# Fitting a minibinder to glycine cleavage system H protein

How does a small protein grip a surface crowded with negative charge? This site on the glycine cleavage system H protein mixes aspartates and glutamates with valines, a tyrosine and exposed backbone. Its polar groups are comfortable in water, so a binder must compensate for the water it displaces.

Target sequence: TIHFTTFVCIYKHIKMNIPAELKYTKDHEWIRIDGDIATVGITDFAQGELGDIVYVEVETVDETLAQEEVFGTVEAVKTVSDLFLPLTGEIVEFNEALEDEPEKVNTDPYGEGWMIKIKFNDASEVDGLLSADDYKELIGA

The starting binder has 63 residues and three helices: LSEEEIIAGLREAYREVRRERKRELREYLRRGISNREWRRRTPGSKIRYLPAALARVFRRRLQ

Folding the sequences together gives this model.
Amino acid sequence: TIHFTTFVCIYKHIKMNIPAELKYTKDHEWIRIDGDIATVGITDFAQGELGDIVYVEVETVDETLAQEEVFGTVEAVKTVSDLFLPLTGEIVEFNEALEDEPEKVNTDPYGEGWMIKIKFNDASEVDGLLSADDYKELIGA
Amino acid sequence: LSEEEIIAGLREAYREVRRERKRELREYLRRGISNREWRRRTPGSKIRYLPAALARVFRRRLQ
Repeated sequence: TIHFTTFVCIYKHIKMNIPAELKYTKDHEWIRIDGDIATVGITDFAQGELGDIVYVEVETVDETLAQEEVFGTVEAVKTVSDLFLPLTGEIVEFNEALEDEPEKVNTDPYGEGWMIKIKFNDASEVDGLLSADDYKELIGA
Repeated sequence: LSEEEIIAGLREAYREVRRERKRELREYLRRGISNREWRRRTPGSKIRYLPAALARVFRRRLQ
């Protein structure tokens, strides 16, 4: 029989896929920084809470938006959630693969499920983002 | 219909919605109306209907 402590640890790891190299927001976006370009999507936790994604709408490409402004929406079978911009900047790309395959958000949230790329220029906003450890604490992992 | 069939149907329906919205945007741009003004006049997702139950659970867990 599996020891109770071992079971709890395994359960937590399965539930909490949170890559250590990324930054996070309280609204469950993840951010990968590469120079002055940030790639953004929603976390494994968020996609699990939303369920099967059927539509991702981003119509703000080429616009400059402020930190925490809504840049789009994600729709699951029985819920809709707004997507919040984690860094002030210009949205330079939307992941067009999600137009035909929105389920990539569910199956590969940190890879093929990425949503936008932002060109940002305020590095101090990056310092305000959550580390993976901070995000784990936020969601009770 | 099974849950899988419903999900696939919704995904297909939203692909059609997106194609129509893109055609509409192209027409607005030809008339000199900007993307931002178009979005103000014709908000996206206004014709979808989803039960709100999971949204309430999601908000509680994420906040």

All structures and outcomes here are computed rather than measured, with each change judged by how a prediction model rates the interface. Replacements are always made in the binder, starting from the best design so far, called the parent.

## 1. Positions 11 and 48

Q: Arg11, on helix 1, hydrogen-bonds to the target's Ile53 backbone, lies against Val54, Pro102 and Glu103, and forms a salt bridge with Glu103. Arg48, on helix 3, has no lasting target contact. What follows from Arg11 to His with Arg48 to Met?

A: The design scores far below the parent, and no reliable binding arrangement emerges. Histidine, shorter and mostly neutral, probably cannot do Arg11's work, although this pair cannot separate the two replacements.

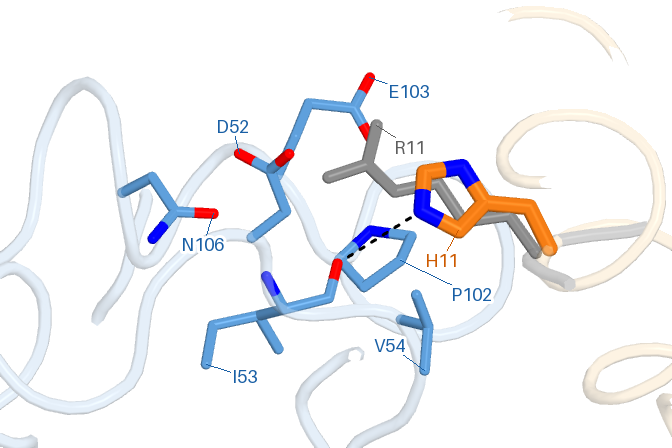
Arg11 to His near target Ile53, Val54, Pro102 and Glu103, with the old side chain gray, the new one orange and target residues blue. Dashes in these pictures mark polar contacts in a single prediction; the text goes by what most predictions agree on, which may be fewer bonds.

## 2. Position 35

Q: Asn35, on helix 2, only grazes target Glu59 and Glu63. What does Asn35 to Gln do?

A: It is predicted to stabilize the complex, and this design becomes the parent. Gln35 hydrogen-bonds to target Glu63 and to the backbone of Glu59 and Val61, while binder Arg36 gains a hydrogen bond to the target's Thr64 backbone. An extra methylene apparently brings the same amide within reach of its partners.

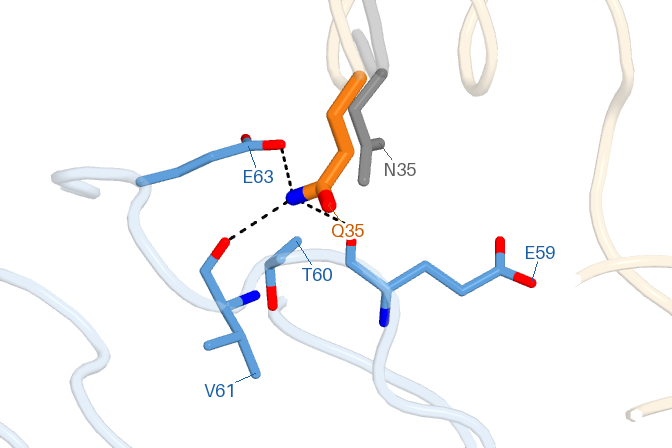
Asn35 to Gln beside target Glu59, Val61 and Glu63.

## 3. Position 35

Q: Gln35 now bonds to target Glu59, Val61 and Glu63. How does Gln35 to Ser fare?

A: The calculation disfavors it. Serine merely brushes Glu63, and binder Arg36 loses its bond to target Thr64. Like asparagine, serine is polar but seems too short for this gap.

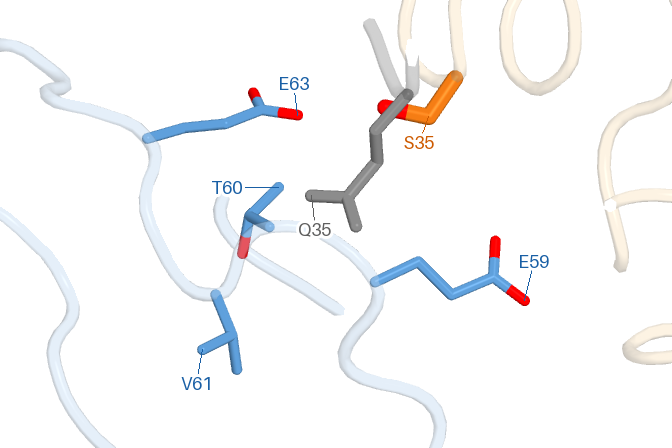
Gln35 to Ser beside target Glu59, Val61 and Glu63.

## 4. Position 18

Q: Arg18, on helix 1, rests against target Tyr55 and Glu99 and hydrogen-bonds to the Val56 backbone. What happens with Arg18 to Ile?

A: The design scores about level with the parent, which is retained. Isoleucine still touches Tyr55 and Glu99 but lacks the backbone bond. Binder Tyr14 also loses its packing against target Glu75, and binder Arg36 its bond to Thr64. Nonpolar contact may be much of what position 18 supplies.

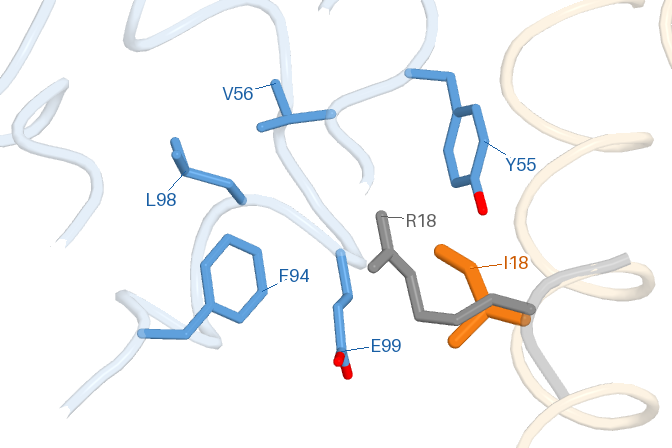
Arg18 to Ile near target Tyr55, Val56 and Glu99.

## 5. Positions 19 and 30

Q: Neither of these helix 1 arginines consistently touches the target. What comes of Arg19 to Val with Arg30 to Ala?

A: The calculation has no real preference, so the parent stays. Neither new residue engages the target, and binder Arg36 loses its bond to target Thr64. Positive charge at these positions appears dispensable, even opposite an acidic protein.

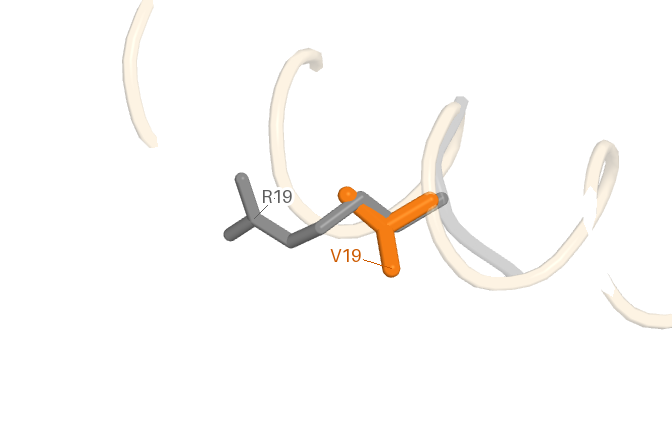
Arg19 to Val, with no target residue close enough to draw.

## 6. Position 21

Q: Arg21, on helix 1, lies against target Glu59 and forms a salt bridge with it. How does the complex respond to Arg21 to Tyr?

A: The replacement is predicted to destabilize it greatly, and the binder can no longer be placed with confidence. A neutral aromatic ring cannot reproduce the charge pairing with Glu59, and may also fit poorly.

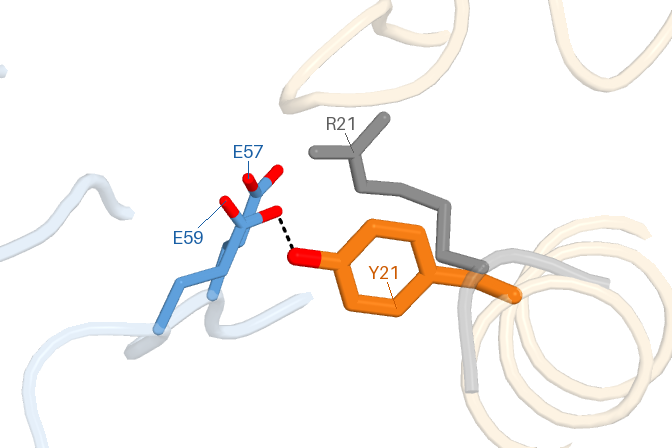
Arg21 to Tyr near target Glu57 and Glu59.

## 7. Position 15

Q: Arg15, on helix 1, meets target Asp100 through packing, a backbone hydrogen bond and a salt bridge. What is the effect of Arg15 to His?

A: This design is strongly disfavored. Histidine keeps only the packing, and bonds from binder Arg36 to target Thr64 and binder Ser45 to target Glu57 disappear. Arginine's reach and hydrogen-bond donors probably suit Asp100 better than a compact ring does.

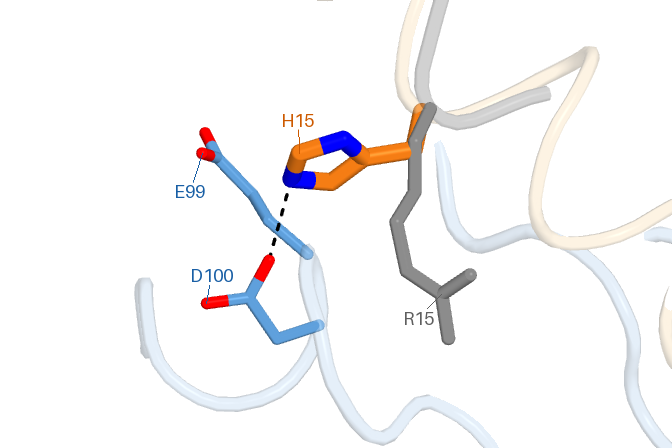
Arg15 to His beside target Glu99 and Asp100.

## 8. Position 11

Q: In this parent, Arg11 bonds to the target's Ile53 backbone and lies along Val54, Pro102 and Glu103. Where does Arg11 to Met score?

A: Far below the parent, with no dependable model of the complex. Methionine is long and flexible, but its side chain has no charge or hydrogen-bond donor, suggesting that arginine's guanidinium tip matters here.

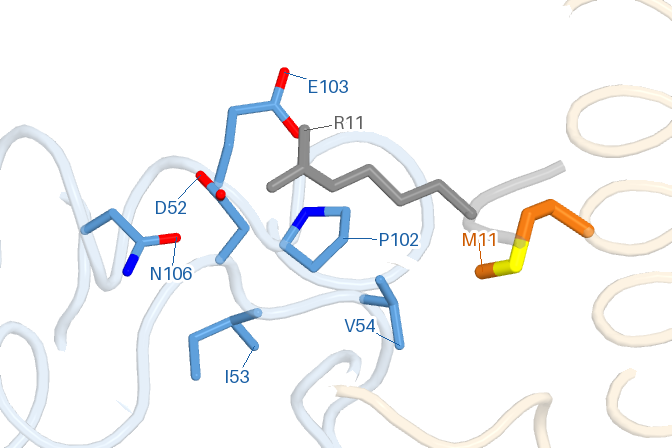
Arg11 to Met, overlaid on the parent's pose, near target Ile53, Val54, Pro102 and Glu103.

## 9. Position 39

Q: Arg39, on helix 2, touches target Glu59 and Thr60 and forms a salt bridge with Glu63. What does Arg39 to His bring?

A: A large destabilization is predicted. Histidine touches and hydrogen-bonds to Glu59, but the Glu63 bridge is gone. Binder Gln35 loses its bonds to target Val61 and Glu63, and binder Arg15 its bridge to Asp100. Arg39 may therefore support a wider polar network.

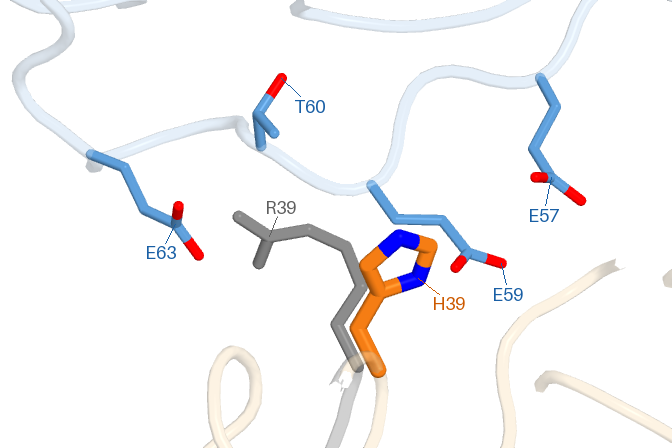
Arg39 to His near target Glu59, Thr60 and Glu63.

## 10. Positions 14 and 46

Q: Tyr14, on helix 1, covers target Val54, Tyr55 and Glu75, hydrogen-bonding to the last. Lys46, on helix 3, touches target Thr73 and Val80 and pairs with Asp82. What about Tyr14 to Lys with Lys46 to Trp?

A: The calculation strongly disfavors the pair and finds no convincing docked arrangement. Lost aromatic packing, a lost salt bridge or tryptophan's bulk could each be responsible.

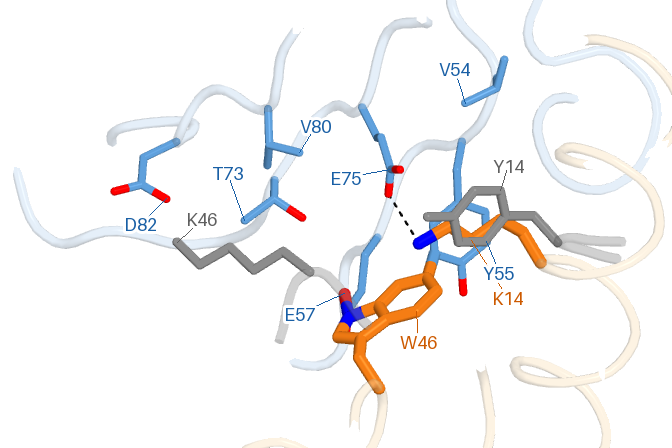
Tyr14 to Lys and Lys46 to Trp near target Val54, Tyr55, Glu75, Val80 and Asp82.

## 11. Position 20

Q: Glu20, on helix 1, has no regular partner on the target. How does Glu20 to Ala compare?

A: It scores above the parent and is carried forward. Ala20 has no target partner either. Elsewhere, binder Lys46 gains a salt bridge to target Glu75, while binder Arg15 loses its bridge to Asp100 and binder Ser45 its bond to Glu57. These shifts offer no clear explanation. Less repulsion from the acidic target, or alanine's preference for helices, might contribute.

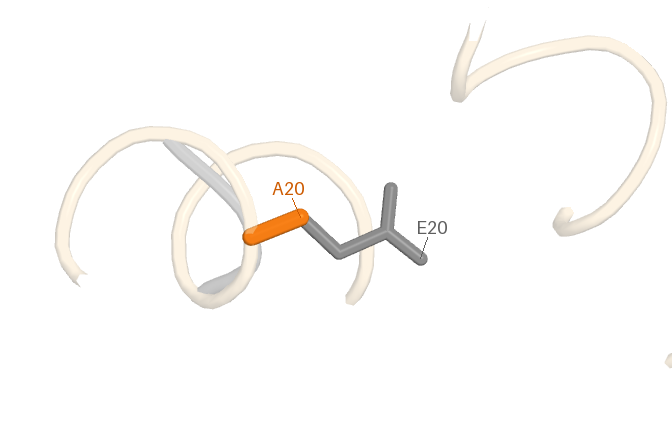
Glu20 to Ala, with no target residue near enough to show.

## 12. Positions 5 and 57

Q: Binder Glu5, on helix 1, and Val57, on helix 3, make no sustained target contact. What results from Glu5 to Gln with Val57 to Ile?

A: The design scores below the parent. Both new residues remain off the interface, so contacts do not explain the drop. Removing a negative charge evidently does not guarantee a better prediction.

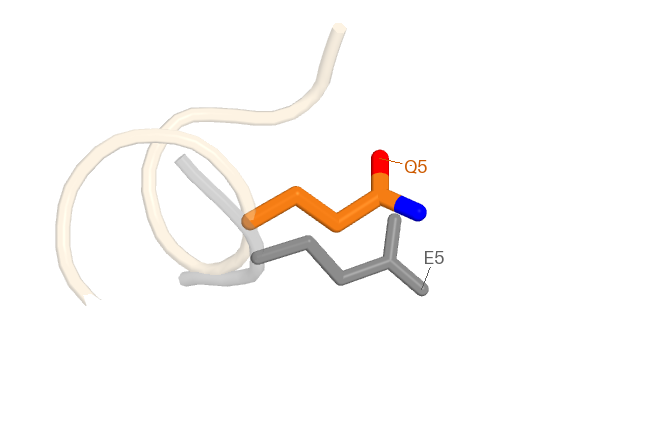
Glu5 to Gln, with no target residue within drawing range.

## 13. Position 61

Q: Binder Arg61, near the end of helix 3, does not engage the target. What does Arg61 to Leu do?

A: Predicted stability is essentially unchanged, and the parent is kept. Leucine also finds no partner, consistent with a tolerant position outside the interface.

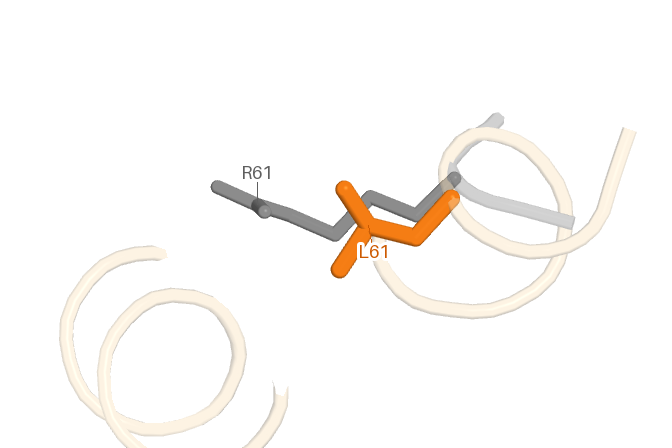
Arg61 to Leu, with no target residue close enough to draw.

## 14. Positions 47 and 57

Q: Binder Ile47 and Val57 sit on helix 3 without persistent target contacts. How does Ile47 to Pro with Val57 to Ile fare?

A: The pair is predicted to destabilize the complex. Neither new residue engages the target. Proline may disturb the helix, but Val57 to Ile also appears in the disfavored design 12, so either replacement could be responsible.

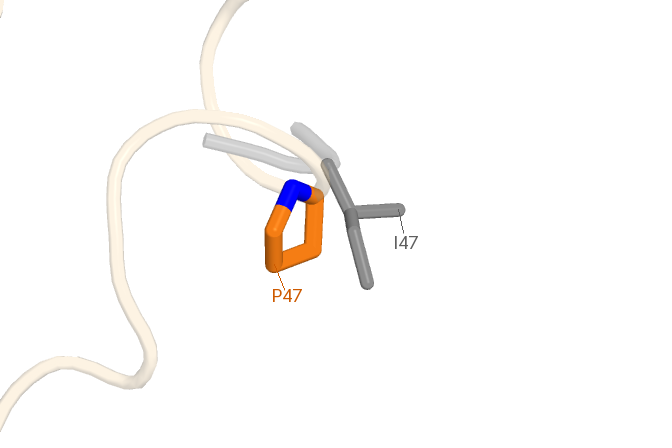
Ile47 to Pro, with no target residue near enough to show.

## 15. Position 38

Q: Trp38, on helix 2, leans against target Glu59. What follows from Trp38 to Phe?

A: The calculation disfavors it. Phenylalanine hardly reaches Glu59, although binder Gln35 now packs against that residue. The larger indole ring probably covers the glutamate more fully.

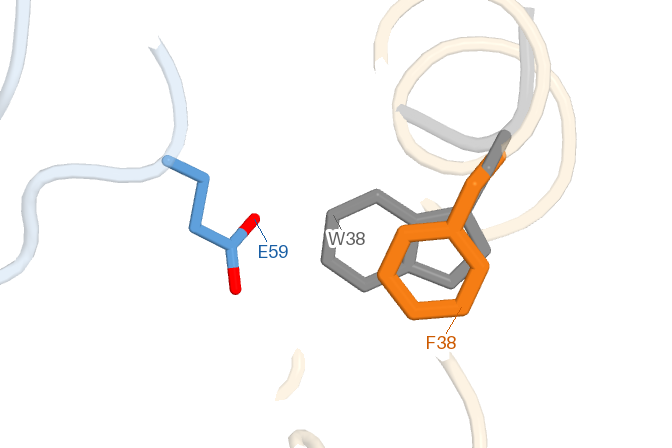
Trp38 to Phe beside target Glu59.

## 16. Positions 39 and 46

Q: Arg39 now lies against target Glu59, bonds to its backbone and pairs with Glu63, while Lys46 pairs with target Glu75. What happens with Arg39 to Tyr and Lys46 to Gln?

A: The design scores far below the parent, and its placement on the target is uncertain. Both replacements remove a charge used in a salt bridge, a plausible cause, though their shares cannot be separated.

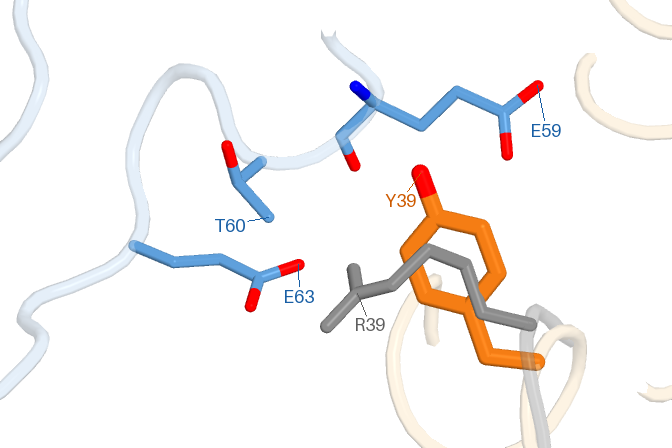
Arg39 to Tyr, overlaid on the parent's pose, near target Glu59, Thr60 and Glu63.

## 17. Positions 51 and 61

Q: Binder Pro51 and Arg61, both on helix 3, lack lasting target contacts. What comes of Pro51 to Leu with Arg61 to Leu?

A: The calculation favors the pair, which makes this the new parent. Neither leucine engages the target. Because Arg61 to Leu alone changes little, Pro51 to Leu is the likelier contributor, on its own or in combination. Replacing proline restores a backbone hydrogen-bond donor and may steady the helix.

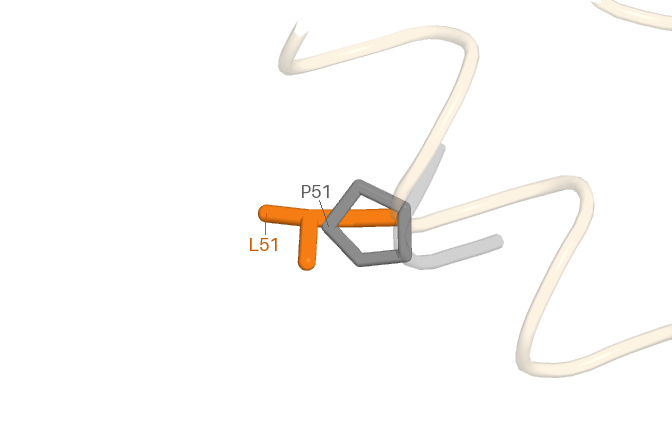
Pro51 to Leu, with no target residue within drawing range.

## 18. Position 11

Q: Arg11 bonds to the target's Ile53 backbone, touches Val54, Pro102 and Glu103, and pairs with Glu103. What is the effect of Arg11 to Glu?

A: It is predicted to destabilize the complex severely, leaving no trustworthy binding geometry. Glutamate would face Glu103 with a like charge and, as with histidine and methionine, the missing guanidinium is a likely cost.

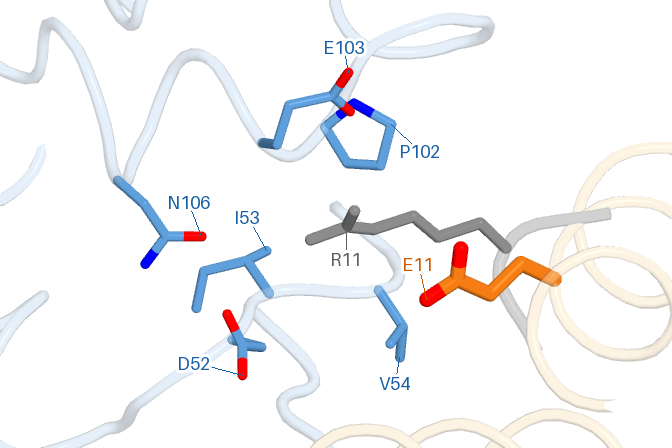
Arg11 to Glu, overlaid on the parent's pose, near target Asp52, Ile53, Val54 and Glu103.

## What this target wants

The best design overall is design 17, which carries Glu20 to Ala, Asn35 to Gln, Pro51 to Leu and Arg61 to Leu. It scores far above the starting binder, and its interface is predicted with confidence.

Final sequence: LSEEEIIAGLREAYREVRRARKRELREYLRRGISQREWRRRTPGSKIRYLLAALARVFRRLLQ

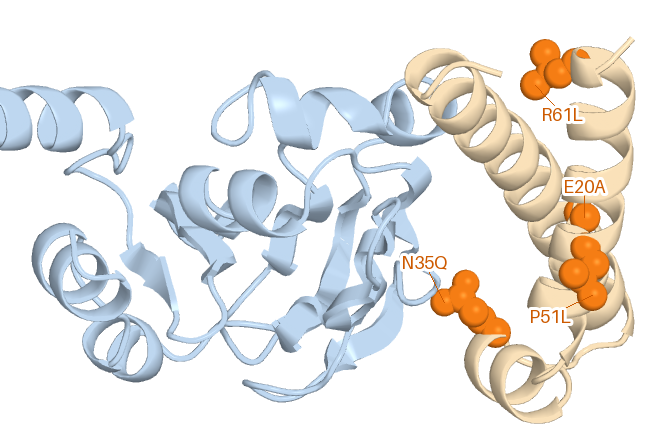
The final complex, with the target pale blue, the binder pale orange and side chains that differ from the start as orange spheres.

The predictions favor long, positively charged side chains placed where they meet particular acidic residues. On binder helix 1, Arg11 engages target Glu103 and the Ile53 backbone, Arg15 meets target Asp100, and Arg21 pairs with target Glu59. Binder Tyr14 covers target Val54 and Tyr55, and binder Lys46 pairs with target Glu57 and Glu75, though neither is tested alone. Position 18 accepts isoleucine, which preserves its packing.

On helix 2, the calculation favors reach and size: glutamine at 35, tryptophan at 38 and arginine at 39, all facing the target stretch from Glu59 to Glu63. Away from the interface, it favors helix-friendly alanine at 20 and leucine at 51, the latter tested alongside leucine at 61, and it tolerates losing the arginines at 19, 30 and 61.

The predictions argue against shrinking residues 35 or 38, and against the tested pairs containing Val57 to Ile, one of which also puts proline in a helix. Above all, they disfavor trading the arginines at 11, 15, 21 and 39 for side chains that lack their charge and reach.